Researcher: The target is a LacI family transcriptional regulator from Bacteroidota.

Target sequence: MNQKNASINLKELSHLTGFSISTVSKALNNRVDISLKTKEIVVEVAKKHNYVPNSFAVGLRKNKSHTVAVILPQVNVPFYGNLLFYFHRIADCLGYRLLVFQSFKSEKKEIEYLKNIGDGSIDGAIVITNKKNKCPYNQFSVPVLTIPIFEAEAAENLERFSFNTFEKFLVEIN

Starting binder: SKTKAELIKELGALMDKAEAKASAYRKELRKQGVSEAEVKRRGQELYDKLMEPAAEIEDELKNQ

Here is the predicted structure of the unmutated complex.
């Protein structure tokens, strides 16, 4: 199980409150055709059960999710584990959550993950790849920063490389 | 108090300064004939020591 804490979706919230999915959705979006009492019930139950709204819809209304993806070959290879360590350290300081995906050096897996990210749940992606940057990943709905594996391996100071990479990435997603 | 942008700039400046000193130290060790394994180890040790102030900057960033 890959969840941090159990959370509920809109269908589950509908069950818990006894209101229709439409009513629950309207209550969460502060629609005027829903009574204040209904809104309070729905909001209270949502808080108690850690309801997480659709991040894409929130992103359209609130600009940013402060979640970014990191796609790298394998976390159990010390080089990539150390790279992830430094990315997480600076992301955490800046209030970003990381979603980590293992590509196993497969461009097909990289593309698959990037397609799935298109649901609006993230602000952008960093991809550590065998791809020599011949075909930039600019066809996706979020900014994608590609880092060739050979460039990362050539860095004599991996922490500095990771910080500079993440700083550059932040410019692209803001 | 410092802004988030100022703290990020400070952290980057600290890393650049620490790396410049570690790089110069590694270069000197190579001139002396120190093995690459030992050059790497001692260079990293100096960098890590010079980066000790980073913890306070990171704590301040997280508390913004």
């Amino acid at each position: 199980m890959n969840q941090k804490n159990a959370s509920i979706n809109l269908k589950e919230l509908s069950h818990l409150t006894g209101f229709s999915i439409s009513t629950v959705s309207k209550a969460l979006n502060n629609r005027v055709d829903i009574s204040l009492k209904t809104k309070e019930i729905v909001v209270e139950v949502a808080k108690k059960h850690n309801y997480v709204p659709n991040s894409f819809a929130v992103g359209l209304r609130k600009n940013k999710s402060h979640t970014v993806a990191v796609i790298l070959p394998q976390v159990n290879v010390p080089f990539y584990g150390n790279l992830l360590f430094y990315f997480h350290r600076i992301a955490d300081c800046l209030g970003y959550r990381l979603l980590v995906f293992q590509s196993f050096k497969s461009e097909k897996k990289e593309i698959e993950y990037l397609k799935n990210i298109g649901d609006g749940s993230i602000d952008g992606a960093i991809v550590i790849t065998n791809k020599k940057n011949k075909c930039p990943y600019n066809q996706f709905s979020v900014p994608v920063l590609t880092i060739p594996i050979f460039e990362a391996e050539a860095a004599e100071n991996l922490e500095r490389f990771s910080f500079n990479t993440f700083e550059k990435f932040l410019v692209e997603i803001n | 108090s410092k802004t988030k942008a100022e703290l990020i700039k400070e952290l980057g400046a600290l890393m650049d300064k620490a790396e410049a000193k570690a790089s110069a130290y590694r270069k000197e060790l190579r001139k002396q004939g120190v093995s690459e394994a030992e050059v790497k180890r001692r260079g990293q040790e100096l960098y890590d020591k010079l980066m000790e102030p980073a913890a306070e900057i990171e704590d301040e960033l997280k508390n913004q």

Modeller: Every structure here, and every gain, loss or lack of change, is a computational estimate rather than a measurement.

Researcher: What do the binder substitutions Leu11Trp and Leu61Tyr do?

Modeller: They are predicted to diminish binding. Leu11, in the first helix, rested against the target's Phe163, and Leu61, in the second, against its Cys93 and Leu94. The candidate has no reliable placement, perhaps because aromatic rings crowd this hydrophobic patch.

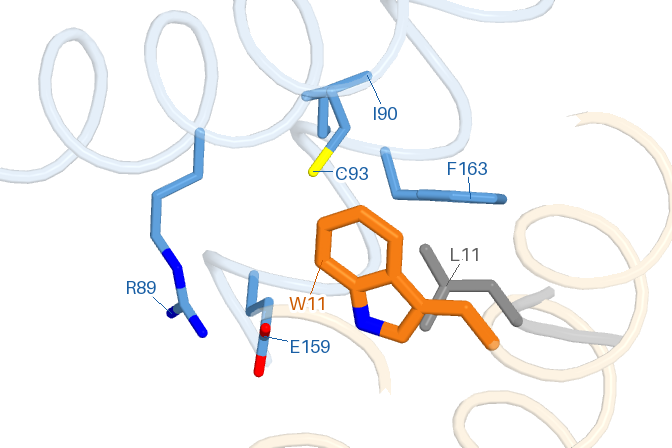
Leu11Trp near the target's Cys93 and Phe163, with the old side chain gray, the new one orange and target residues blue. In every panel, a dashed line is a polar contact in that particular model; the text counts only contacts that most of the models share.

Researcher: How about Ile8Ala, Met51Ala and Lys62Arg?

Modeller: Predicted affinity is higher, and this becomes the parent sequence. Arg62 keeps lysine's salt bridge to the target's Asp92 and adds contact with Cys93. Ala8 gives up packing against the target's Leu94 and Phe163, while Met51 had only grazed its Glu159. Arginine's extra contact may help, but the three effects cannot be separated.

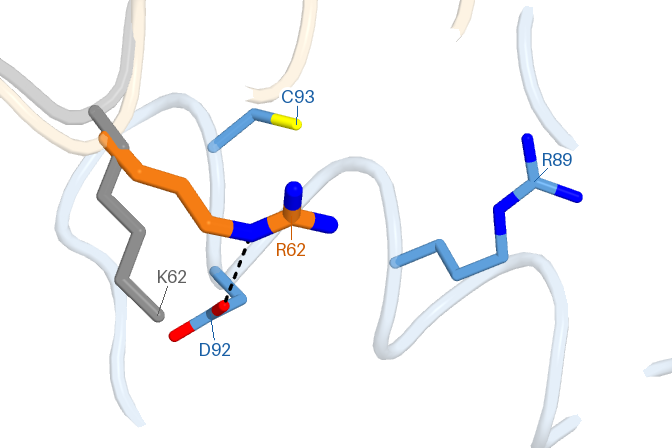
Lys62Arg beside the target's Asp92 and Cys93.

Researcher: And Ser23Ala, Glu58Val and Arg62Lys?

Modeller: This candidate underperforms badly in silico, with no dependable binding position. Valine cannot form Glu58's salt bridge to the target's Arg89, and lysine undoes the arginine that touched its Cys93. Ser23 had no lasting contact. Which change matters is unclear.

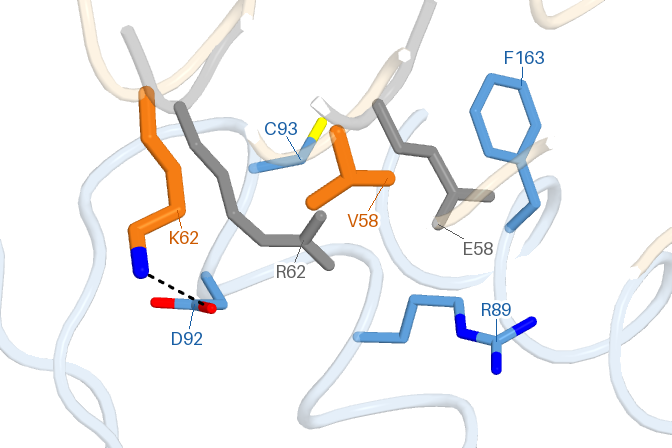
Glu58Val and Arg62Lys near the target's Arg89, Asp92 and Cys93.

Researcher: What happens with Met15Ile and Gln44Asn?

Modeller: Predicted affinity is much lower, and no clear complex forms. Met15 lay against the target's Glu159 and Phe163, a fit that shorter, branched isoleucine may not reproduce. Gln44 only brushed the target's Glu156 and Asn157, though shortening it could also contribute.

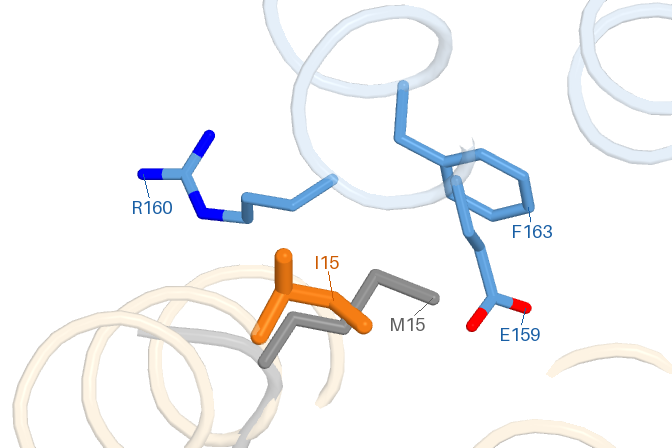
Met15Ile, overlaid on the parent complex, near the target's Glu159 and Phe163.

Researcher: What about Arg26Met with Gln44Arg?

Modeller: The pair is predicted to diminish binding sharply, leaving the placement uncertain. Arg26 in the first helix formed a salt bridge with Glu156 in a target loop, which uncharged methionine cannot do. Arg44 brings a positive charge near that loop, but apparently does not compensate.

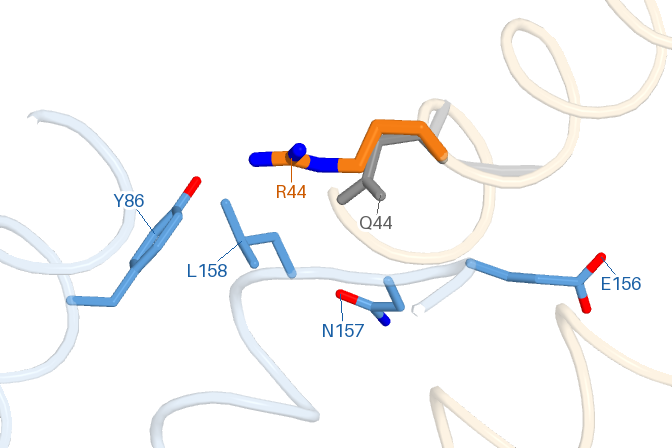
Gln44Arg, overlaid on the parent complex, near the target's Glu156 and Asn157.

Researcher: And Arg26Tyr with Arg62Trp?

Modeller: In silico, it underperforms by a wide margin and finds no convincing position. The arginines paired with the target's Glu156 and Asp92 at opposite ends of the interface. Neutral rings remove both charge pairs, a plausible cause.

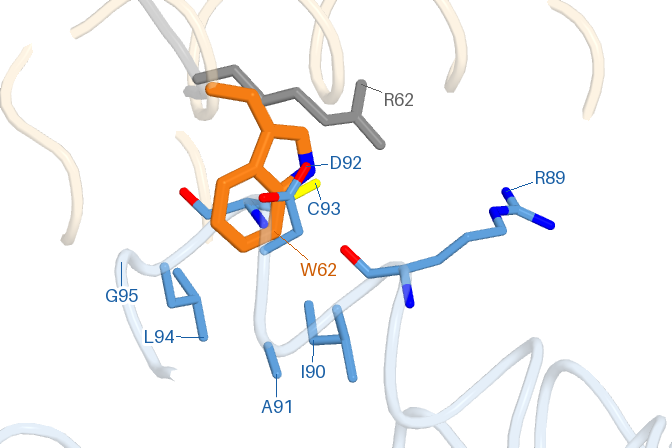
Arg62Trp, overlaid on the parent complex, near the target's Asp92 and Cys93.

Researcher: How do Glu19Asp and Arg30Tyr fare?

Modeller: Predicted affinity drops steeply, with no trustworthy arrangement. Glu19 hydrogen-bonded to the target's Asn157, and aspartate, one carbon shorter, may not reach. Tyrosine also removes Arg30's salt bridge to the target's Glu156, so both changes could loosen the hold on this loop.

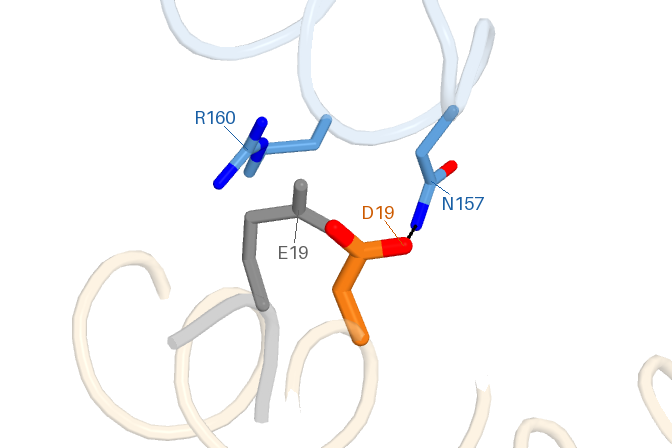
Glu19Asp beside the target's Asn157 and Arg160.

Researcher: What comes of Ala55Phe and Asp59Pro?

Modeller: They are predicted to boost binding, giving a new parent sequence. Neither second-helix position had a steady contact. Pro59 still has none, but Phe55 lies against the target's Arg89, Ile90 and Glu159, suggesting that its ring covers surface alanine left bare. The binder also shifts: Lys4 reaches the target's His66, Leu94 and Tyr96, while Glu58 loses its salt bridge to Arg89. Proline could play a part in that shift.

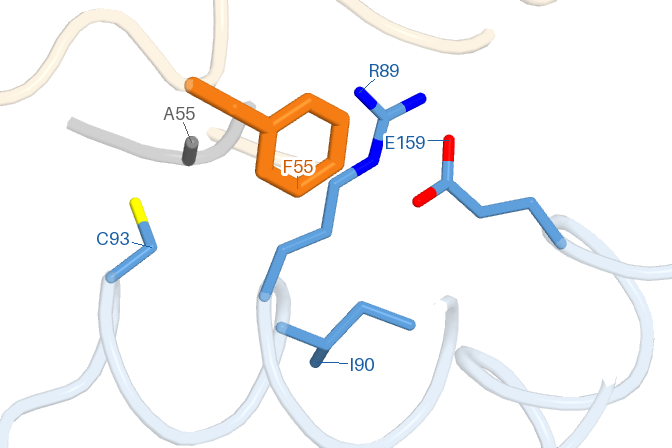
Ala55Phe near the target's Arg89, Ile90 and Glu159, with the old binder overlaid on the new position.

Researcher: What about Lys4Pro and Glu52Asp?

Modeller: Predicted affinity is far lower. Lys4 packed against the target's His66 and Tyr96 and hydrogen-bonded to its Leu94 backbone, whereas Pro4 only skims Leu94. Asp52 gains a salt bridge to the target's Arg89, which Glu52 hardly touched, but the binder's Gln44 and Asp48 lose contact with the target's Tyr86.

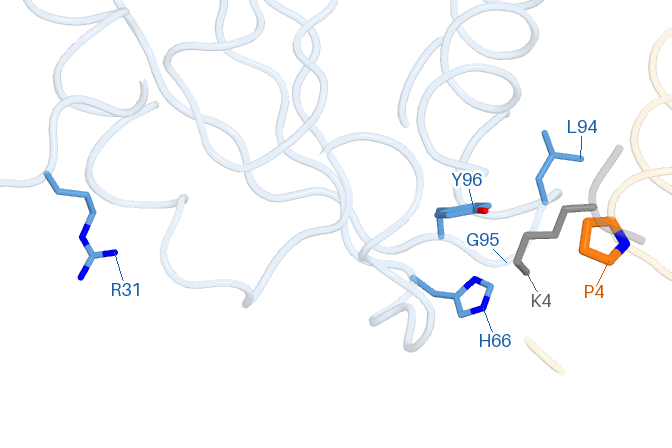
Lys4Pro near the target's His66, Leu94 and Tyr96.

Researcher: And Lys4Pro with Ala37Glu?

Modeller: Predicted affinity is essentially unchanged, so the parent sequence stays. Pro4 keeps contact with the target's Tyr96, and the binder's Leu7 now meets the target's Leu94, possibly offsetting lysine's lost contacts. Neither residue at position 37 engages the target steadily.

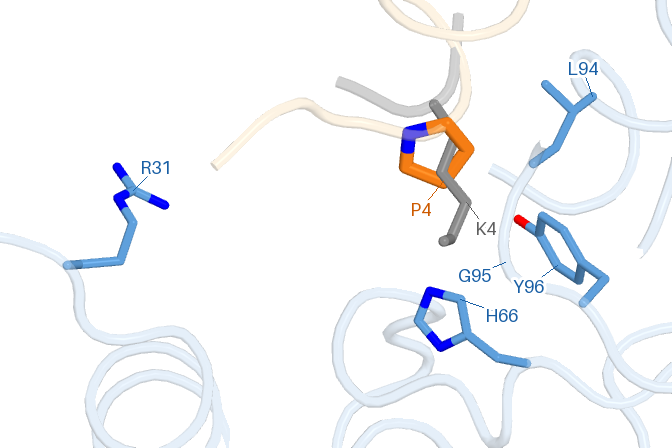
Lys4Pro beside the target's Leu94 and Tyr96.

Researcher: What if Lys4Pro, Ala37Glu and Glu52Asp are combined?

Modeller: That candidate underperforms heavily in silico, with no reliable placement. It differs from the previous one only by Glu52Asp, so that substitution is responsible here. The shorter acid may pull the binder out of position by engaging the target's Arg89, though that is an inference.

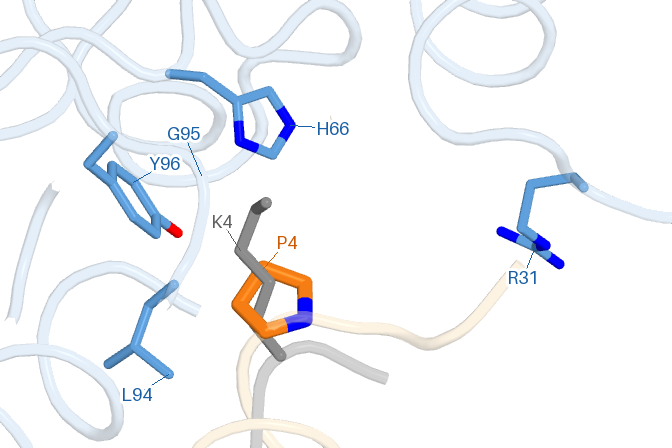
Lys4Pro with the target's His66, Leu94 and Tyr96.

Researcher: How about Arg62Gln and Gln64Glu?

Modeller: Predicted binding stays about level, and neither is kept. In the shifted parent sequence, Arg62 has no steady contact, so there is probably little to lose. Gln62 touches the target's Asp92 and hydrogen-bonds to its backbone, while position 64, at the binder's tip, remains unengaged.

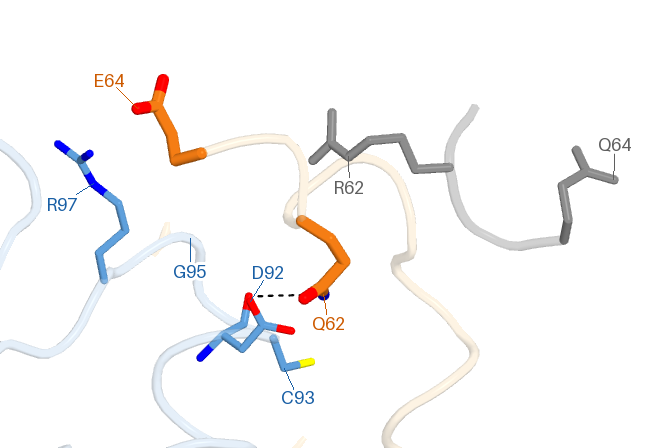
Arg62Gln and Gln64Glu near the target's Asp92 and Gly95, with the old binder overlaid on the new position.

Researcher: And Lys4Pro with Glu58Val?

Modeller: This candidate outperforms the parent sequence in silico and replaces it. Pro4 again meets the target's Tyr96, and Leu7 its Leu94. Glu58 no longer had a steady partner, whereas Val58 packs against the target's Cys93. The binder's Phe55 also reaches Cys93, and Arg62 hydrogen-bonds to that cysteine's backbone.

Lys4Pro was neutral alongside Ala37Glu, so valine's hydrophobic contact is the likelier source of the gain. Glu58Val appeared in a much poorer candidate earlier, but with different companions and while Glu58 still held a salt bridge.

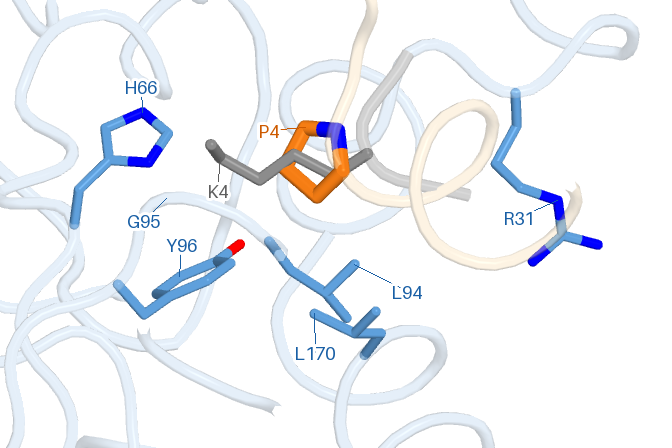
Lys4Pro near the target's Leu94, Gly95 and Tyr96.

Researcher: What do Glu19Asn and Arg62Asn do?

Modeller: They are predicted to diminish binding greatly, and no clear complex emerges. Glu19 hydrogen-bonded to the target's Asn157, and Arg62 to the backbone of its Asp92 and Cys93. Asparagine can form hydrogen bonds too, but may be too short at either site.

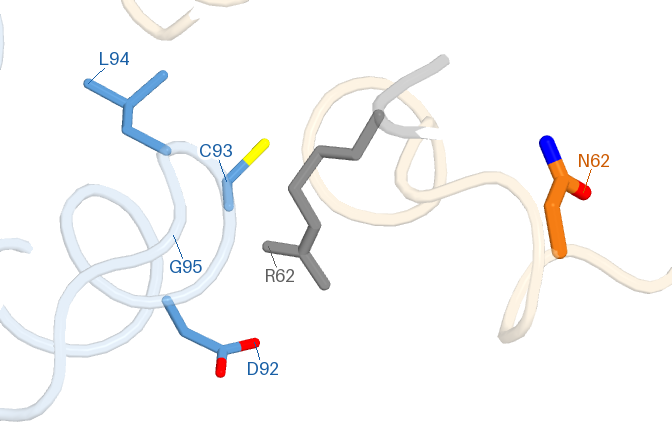
Arg62Asn, overlaid on the parent complex, near the target's Asp92, Cys93 and Gly95.

Researcher: And Glu19Thr with Phe55Asn?

Modeller: Much lower predicted affinity results, with an unsettled position. Threonine probably falls short of the target's Asn157. Small, polar asparagine is unlikely to replace Phe55's broad contact with the target's Arg89, Ile90, Cys93 and Glu159.

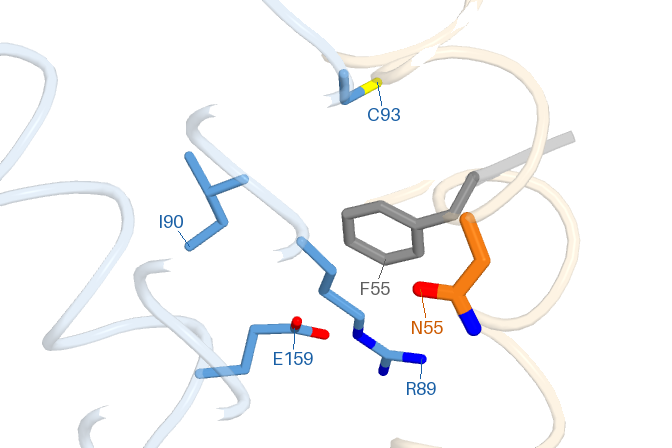
Phe55Asn, overlaid on the parent complex, near the target's Arg89, Ile90 and Cys93.

Researcher: What about Leu11Phe and Pro59Met?

Modeller: The candidate falls far below the parent sequence in silico. Phe11 keeps leucine's contact with the target's Phe163 but trades Cys93 for Ile90 and Glu159, the very residues that the binder's Phe55 loses. The two rings may compete for space. Met59 keeps proline's contact with the target's Cys93 and adds Asp92, and Arg62 regains its salt bridge there, yet these additions do not make up the loss.

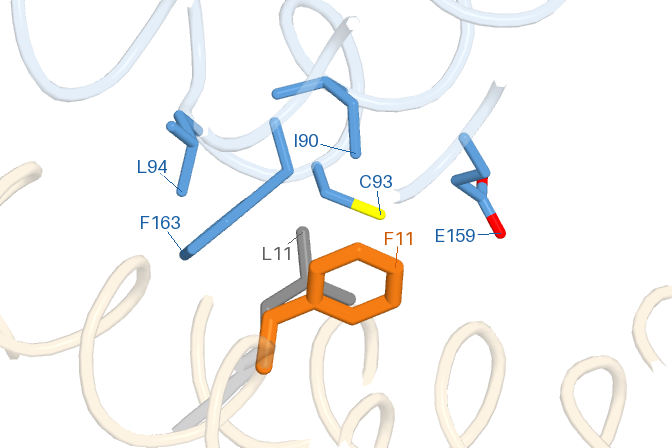
Leu11Phe among the target's Ile90, Glu159 and Phe163.

Researcher: How do Met15Ile, Tyr47Phe and Phe55Arg fare?

Modeller: Predicted affinity is far lower, with no credible placement. All three original residues packed against the target's Glu159. Isoleucine changes Met15's shape, phenylalanine lacks the hydroxyl for Tyr47's hydrogen bond to Glu159, and Arg55 puts a positive charge near the target's Arg89. Any of these could be costly.

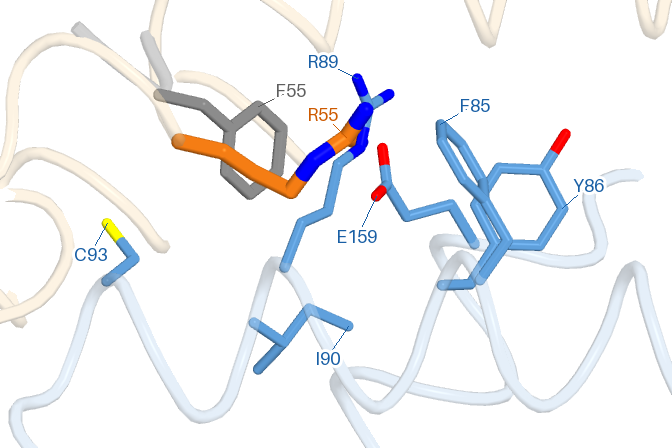
Phe55Arg, overlaid on the parent complex, near the target's Arg89, Ile90 and Glu159.

Researcher: And Met15Glu with Arg62Gln?

Modeller: Together they are predicted to diminish binding severely, and the position becomes uncertain. Met15 packed against the target's Glu159, Arg160 and Phe163, so glutamate would put a charge beside an acid and a hydrophobic ring. Arg62Gln was tolerated earlier, which points toward position 15, although Arg62 has since gained backbone hydrogen bonds.

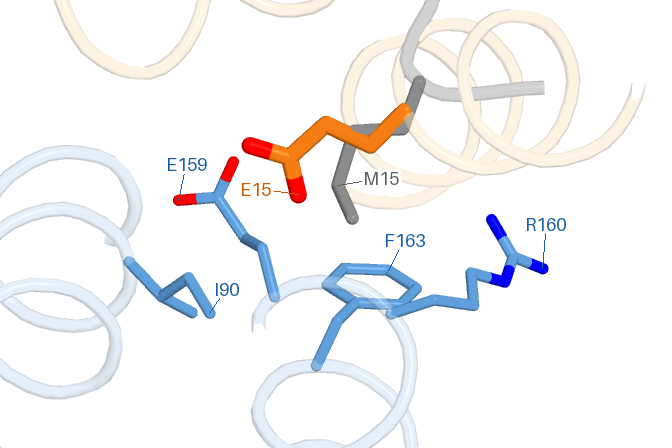
Met15Glu, overlaid on the parent complex, near the target's Glu159, Arg160 and Phe163.

Researcher: Which design is best overall?

Modeller: The one carrying Lys4Pro, Ile8Ala, Met51Ala, Ala55Phe, Glu58Val, Asp59Pro and Lys62Arg. Its predicted affinity is far higher than the starting binder's, and its interface is modelled with confidence.

Final binder: SKTPAELAKELGALMDKAEAKASAYRKELRKQGVSEAEVKRRGQELYDKLAEPAFEIVPELRNQ

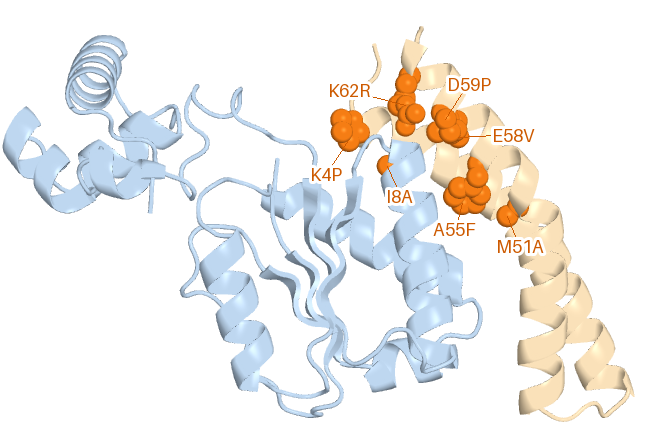
The final complex, with the target pale blue, the binder pale orange and side chains that differ from the start as orange spheres.

Researcher: What does this target want from a binder?

Modeller: The predictions favor fitted hydrophobic packing over the target's Ile90, Cys93, Leu94 and Phe163. The binder supplies leucines at 7 and 11, flexible Met15, an aromatic ring at 55, and compact Ala8, Val58 and Pro59.

Around that patch, they favor polar side chains with enough reach. The binder's Arg26 and Arg30 pair with the target's Glu156, and Asp16 with its Arg160. Glu19 hydrogen-bonds to the target's Asn157, Tyr47 to its Glu159, Gln44 and Asp48 to its Tyr86, and Arg62 to its backbone at Asp92 and Cys93.

They disfavor aspartate at binder position 52. Less certainly, since these changes came with others, they disfavor aromatics at 11, branching or charge at 15, shorter residues at 19, neutral ones at 26 and 30, and polar ones at 55.